The starting design is a 67-residue minibinder against an acyl dehydratase from Intrasporangiaceae.

Target: MARERAQVSVGEAIGPVTVPVTRQTLVDYANASGDQNPIHQDEEFAKQVGLPDVIAHGMWTMAAAAGVVADWAGDAGRVESVRTRFTAMVVVPRDGASVEVSGVVTDVTDDGVASIDITAVADGTKVLGRCSATVRLD

Starting design: ETSKEYAVSFAKAFLKRLDKKGKNYDVTINVYKDEEDGEVIYDINFKENDKGESRIPVNSDDYYPPF

The two are predicted to dock like this:
Amino acid sequence: MARERAQVSVGEAIGPVTVPVTRQTLVDYANASGDQNPIHQDEEFAKQVGLPDVIAHGMWTMAAAAGVVADWAGDAGRVESVRTRFTAMVVVPRDGASVEVSGVVTDVTDDGVASIDITAVADGTKVLGRCSATVRLD
Amino acid sequence: ETSKEYAVSFAKAFLKRLDKKGKNYDVTINVYKDEEDGEVIYDINFKENDKGESRIPVNSDDYYPPF
């Protein structure tokens, strides 16, 4: 059931949620998005070009953050915007990795739009910068 | 591939999540440098439409995405 304006307060915490990412996650994302760059799937290629291992698509990480907000909202269709810059790679070894996603409601407008600041951390490092979303609450 | 193409890849993947409700969306992608610090910002907006299909109109400058 989708959240309503009366249920949401400025300062409200979202998550933290641990979002797993595996090599298969990245194969699925590559197929869905069309981004088939081998740095996201081919360990030997990634290492040859100077990366420590396969890395997640930056845009997958943005989608994971948006997904946590969508789940919090109770209706992904209520997410009206997502904004970010990318600050670090998410390295995905054969055992998998995860991104810790959390948020804080920073504003709710008179007409029912919540603003949410999002934090995404992988292996102790912030991977998204100035990351935020807006959610329609009615 | 350009920053526009990477932002389109995000929109395609996220729209599959939204499509579970049988709704369609216009997805607007704005990629720009922040005026204060020059950082490249990806700003992606979703608006439900009644046009029978989802659309991804892109109106941004091209920058090289970090990954």

The binder's first helix lays Tyr6, Phe10 and Phe14 on a mostly nonpolar target patch containing Met59, Met62, Ala63 and Ala66. Its second strand pairs, through the backbone of Tyr42, Ile44 and Phe46, with target Thr84, Val82 and Glu80. Acidic binder residues meet target Arg85 and Arg130.

All structures and binding effects here are computed and would need confirming by experiment. Each mutant is made from, and compared with, the best binder design so far.

Problem: What happens with alanine 13 to asparagine, aspartate 37 to glutamate and isoleucine 44 to glutamate?

Solution: A large loss is predicted, with no reliable pose. Binder Ile44 originally rests on target Met62, so burying a charge there may be costly, though the other mutations could contribute.

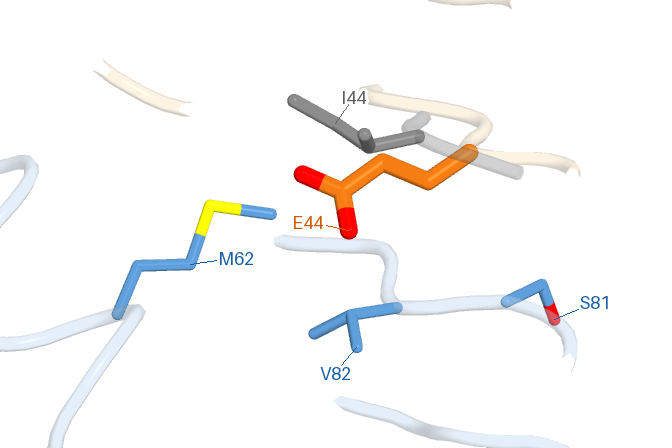
Isoleucine 44 to glutamate, overlaid on the starting pose near target Met62 and Val82, with the old side chain gray, the new orange and target residues blue. Here and below, any dashes link polar atoms that lie close in one sampled model; the text goes by what most predictions agree on, which may be fewer bonds.

Problem: How does alanine 7 to lysine fare with phenylalanine 14 to valine and phenylalanine 46 to tyrosine?

Solution: The combination is computed to be unfavorable. Binder Val14 touches target Ala63 instead of Ala66, and Lys7 finds no lasting partner. Binder Tyr46 keeps its strand pairing and adds packing on target Val79 and Glu80. The smaller valine may underfill the nonpolar patch.

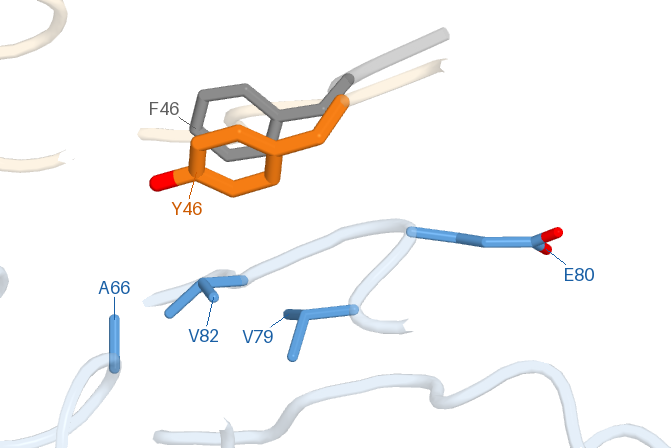
Phenylalanine 46 to tyrosine, beside target Val79, Glu80 and Val82.

Problem: What if phenylalanine 46 to tyrosine comes with leucine 18 to isoleucine and tyrosine 32 to aspartate?

Solution: This is predicted to impair binding. Originally, binder Leu18 touches target Ala76 and binder Tyr32 grazes target Arg83. The mutant's placement is too uncertain for contacts to explain the result.

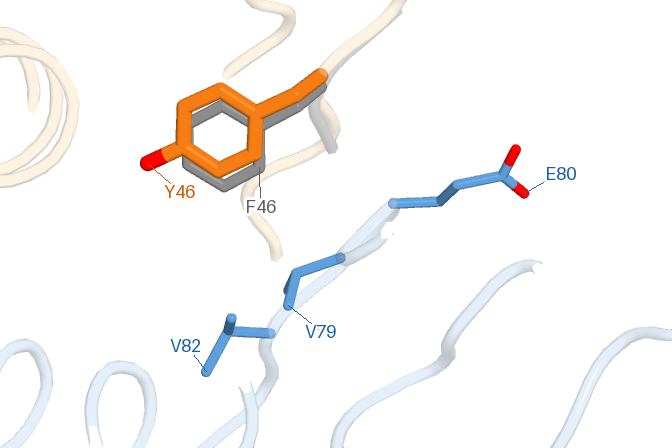
Phenylalanine 46 to tyrosine, near target Val79, Glu80 and Val82.

Problem: What follows from valine 40 to leucine and isoleucine 44 to histidine?

Solution: The pair is expected to reduce affinity sharply, and no dependable pose emerges. Binder Val40 only brushes the target, so suspicion falls on the second polar replacement of Ile44, against target Met62.

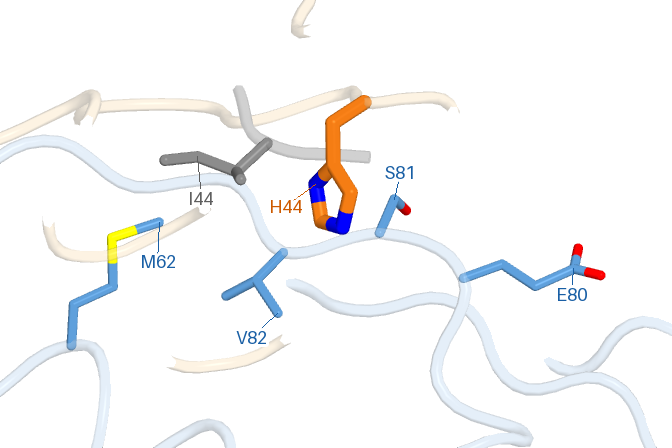
Isoleucine 44 to histidine, overlaid on the earlier pose near target Met62 and Val82.

Problem: What do tyrosine 6 to lysine and phenylalanine 14 to tryptophan do?

Solution: They bring a predicted gain, and this becomes the best design so far. Binder Lys6 retains tyrosine's packing on target Asp35 and Met59 and adds a salt bridge to Asp35. Binder Trp14 extends from target Ala66 to Gly67 and Ala70, small residues that leave room for a broad ring. Either mutation may be responsible, and both carry forward.

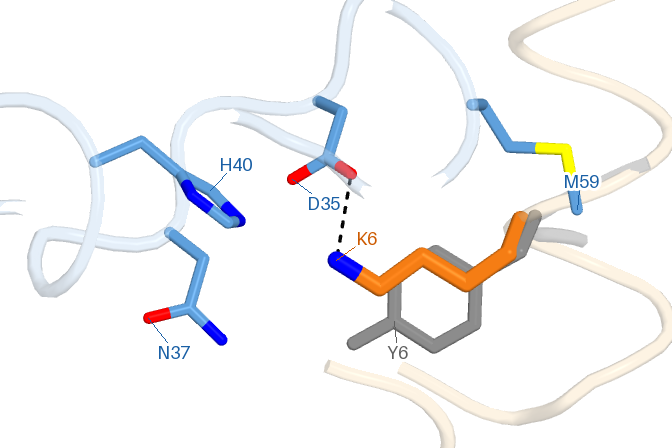
Tyrosine 6 to lysine, among target Asp35, His40 and Met59.

Problem: What comes of glutamate 1 to histidine, serine 9 to threonine and glutamate 39 to tryptophan?

Solution: Predicted binding is essentially unchanged, so none is kept. Binder His1 removes a like charge near target Asp35, but Thr9 loses serine's hydrogen bond to target Ser33, and Trp39 gives up a salt bridge to target Arg85. These effects may cancel.

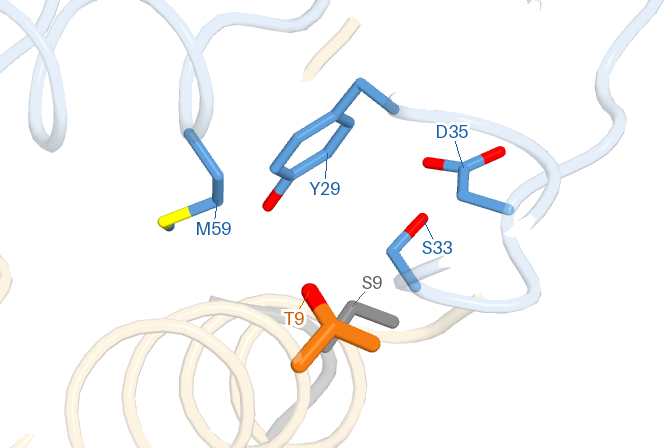
Serine 9 to threonine, near target Tyr29 and Ser33.

Problem: How about phenylalanine 10 to leucine, leucine 18 to lysine and isoleucine 41 to glutamate?

Solution: Together they are computed to be unfavorable. Binder Leu10 and Lys18 keep their partners, while Glu41 trades packing on target Arg83 for a salt bridge with Arg85. Binder Trp14 loses target Gly67 and Ala70, suggesting a less snug helix.

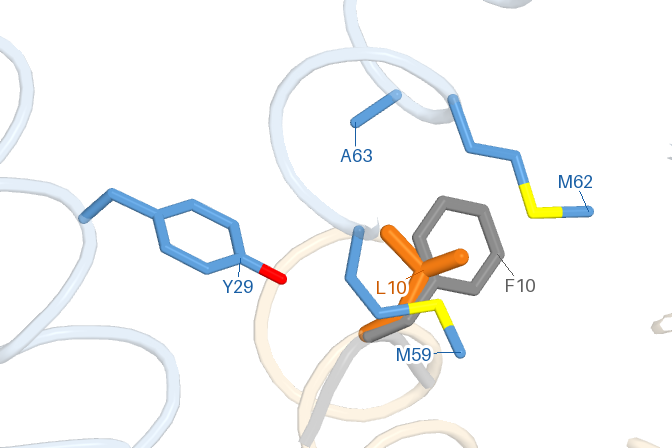
Phenylalanine 10 to leucine, against target Met59, Met62 and Ala63.

Problem: What is the effect of lysine 16 to glycine with tyrosine 42 to asparagine?

Solution: Binding is predicted to be severely impaired. Binder Gly16 loses lysine's hydrogen bond to the backbone of target Ala32, and glycine can destabilize helices. Binder Asn42 stays paired with target Thr84 but no longer reaches Phe86, leaving a polar group among methionines.

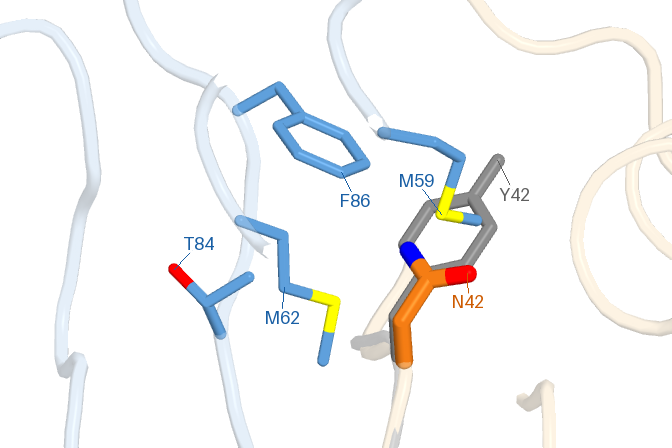
Tyrosine 42 to asparagine, near target Met59, Thr84 and Phe86.

Problem: Where do arginine 17 to lysine, leucine 18 to phenylalanine and phenylalanine 46 to valine lead?

Solution: They lead to a large predicted loss. Binder Lys17 loses arginine's faint contacts, while Phe18 still touches target Ala76. Binder Val46 keeps its backbone bond but forfeits the packing that phenylalanine now makes along target Val79 to Val82, a plausible cause.

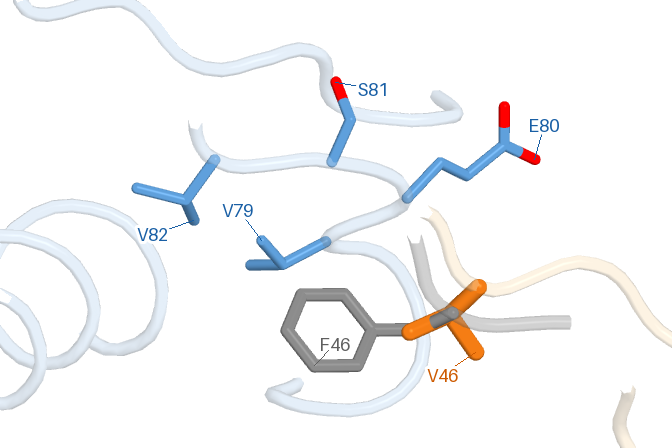
Phenylalanine 46 to valine, alongside target Val79 through Val82.

Problem: What results from glutamate 39 to lysine and phenylalanine 46 to histidine?

Solution: Affinity is expected to fall steeply. Binder Lys39 replaces a salt bridge to target Arg85 with a like charge. Binder His46 hydrogen-bonds to the backbone of target Gly77 and Val79 but leaves Ser81 and Val82. The new bonds apparently cannot compensate.

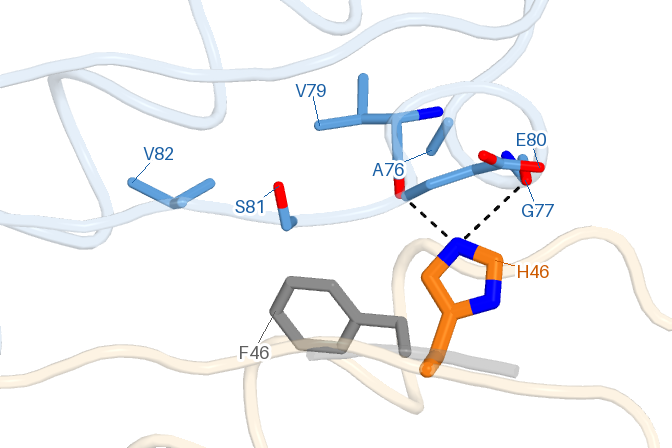
Phenylalanine 46 to histidine, near target Gly77, Val79 and Val82.

Problem: How do valine 40 to leucine, tyrosine 42 to phenylalanine and proline 65 to phenylalanine perform?

Solution: They are predicted to improve binding, and all three enter the best design so far. Binder Leu40 remains peripheral, and Phe42 preserves tyrosine's contacts. Binder Phe65 packs on target Met59 and Phe86, where proline made no stable contact. This added nonpolar cover is a likely contributor, though untested alone.

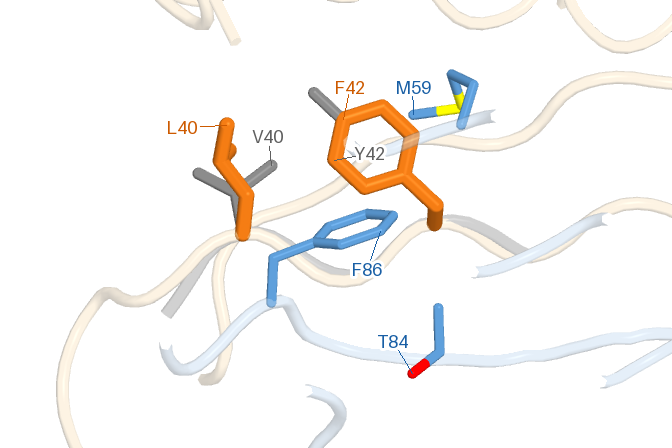
Tyrosine 42 to phenylalanine and valine 40 to leucine, near target Met59, Thr84 and Phe86.

Problem: What about lysine 23 to arginine with isoleucine 41 to threonine?

Solution: The pair is computed to be neutral and is not retained. Binder Arg23 gains a salt bridge to target Asp75, and Thr41 swaps packing on target Arg85 for a hydrogen bond. Such polar contacts may add little because water competes for them.

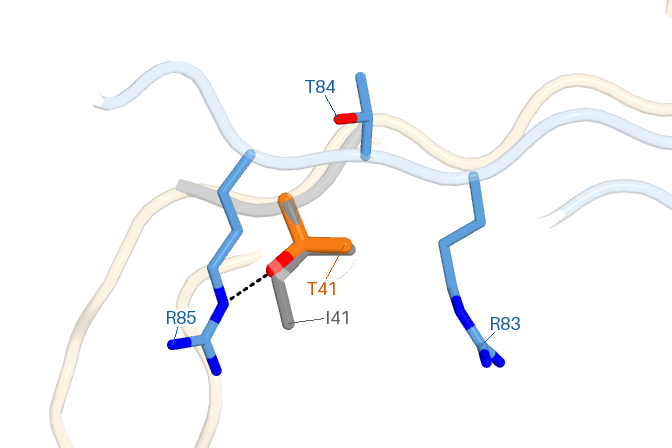
Isoleucine 41 to threonine, beside target Arg83 and Arg85.

Problem: What happens with phenylalanine 10 to asparagine and phenylalanine 46 to alanine?

Solution: This mutant is computed to be strongly unfavorable. Binder Asn10 hydrogen-bonds to the backbone of target Met59 but abandons Met62 and Ala63. Binder Ala46 retains only its backbone bond. Removing both rings probably strips away too much nonpolar packing.

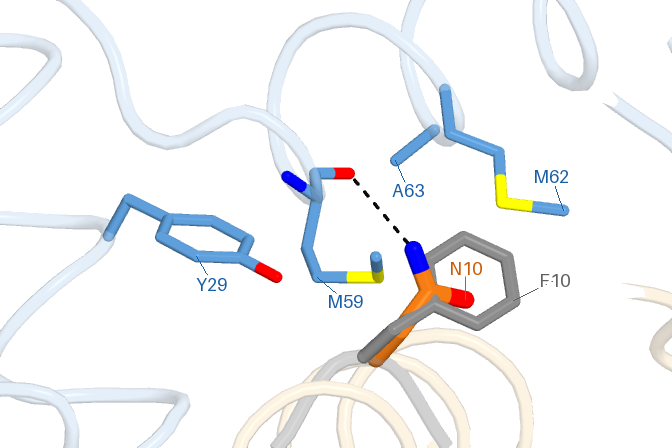
Phenylalanine 10 to asparagine, near target Met59, Met62 and Ala63.

Problem: What does alanine 13 to isoleucine do alongside isoleucine 41 to threonine?

Solution: Expected affinity hardly moves, and neither is adopted. Binder Ile13 touches the same target Tyr29, Ala32 and Ser33 as alanine, so its bulk appears tolerated. Binder Thr41 again hydrogen-bonds to target Arg85.

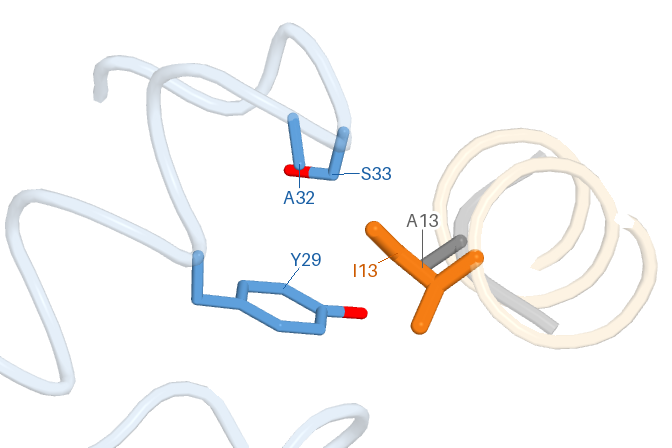
Alanine 13 to isoleucine, against target Tyr29, Ala32 and Ser33.

Problem: How do tryptophan 14 to arginine, tyrosine 25 to phenylalanine and tyrosine 32 to threonine fare?

Solution: A loss is predicted. Binder Arg14 hydrogen-bonds to the backbone of target Ala76 and Val79 but uncovers Ala66, Gly67 and Ala70. Binder positions 25 and 32 had only marginal contacts, so the missing tryptophan is the likelier explanation.

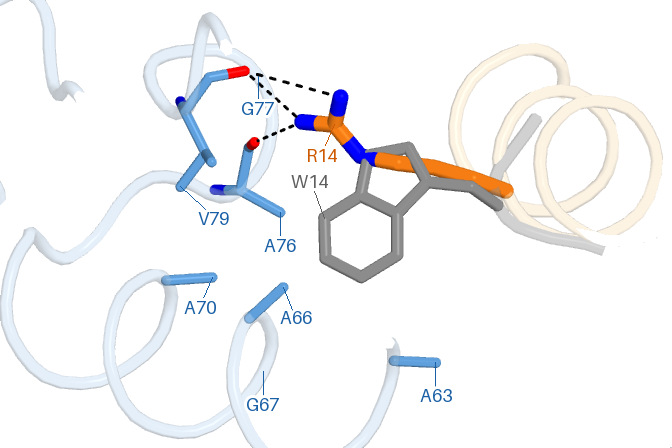
Tryptophan 14 to arginine, near target Ala66, Ala70, Ala76 and Val79.

Problem: What follows from serine 9 to alanine, isoleucine 41 to threonine and phenylalanine 67 to tyrosine?

Solution: Computed binding stays about level, so these are left out. Binder Ala9 and Tyr67 still touch target Ser33 and Met89, respectively, and Thr41 repeats its hydrogen bond to target Arg85.

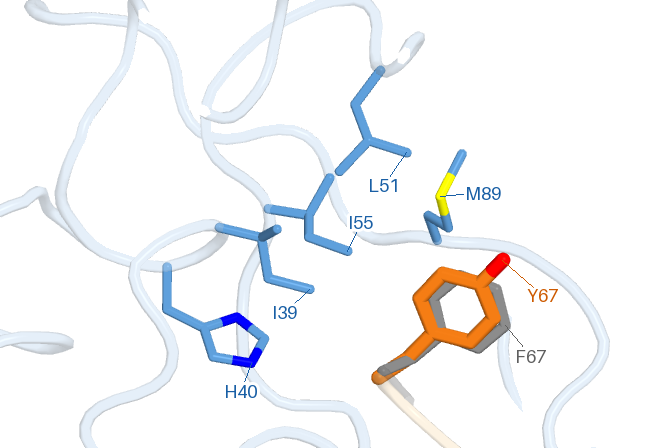
Phenylalanine 67 to tyrosine, near target Ile55 and Met89.

The best design overall carries Lys6, Trp14, Leu40, Phe42 and Phe65. It has a confidently modelled interface and is predicted to bind far better than the start.

Final design: ETSKEKAVSFAKAWLKRLDKKGKNYDVTINVYKDEEDGELIFDINFKENDKGESRIPVNSDDYYFPF

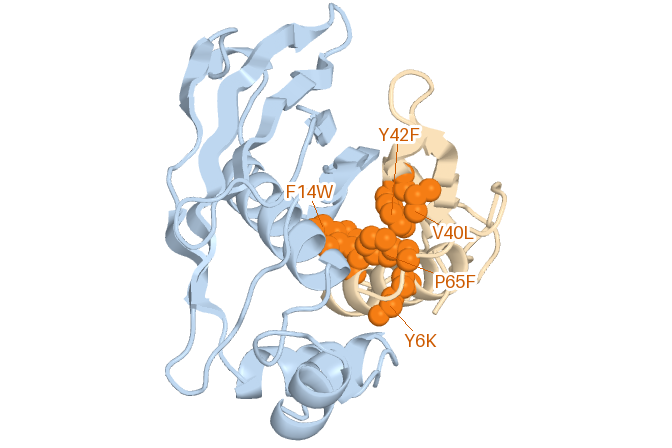
The final complex, with the target pale blue, the binder pale orange and side chains that differ from the start as orange spheres.

Although mutations were only tested in groups, the predictions favor a binder that pairs with the target strand from Glu80 to Thr84 and covers the neighboring nonpolar surface. They favor binder Phe10 and Ile44 on target Met62, Trp14 over target Ala66 to Ala70, Phe42 and Phe65 on target Met59 and Phe86, and Phe46 along the strand. Around this core, they favor binder Lys6 beside target Asp35 and acidic residues facing target Arg85 and Arg130, while binder positions 9, 13, 41 and 67 allow some variation. They disfavor small or polar replacements at binder positions 10, 14, 42, 44 and 46, even ones that add hydrogen bonds.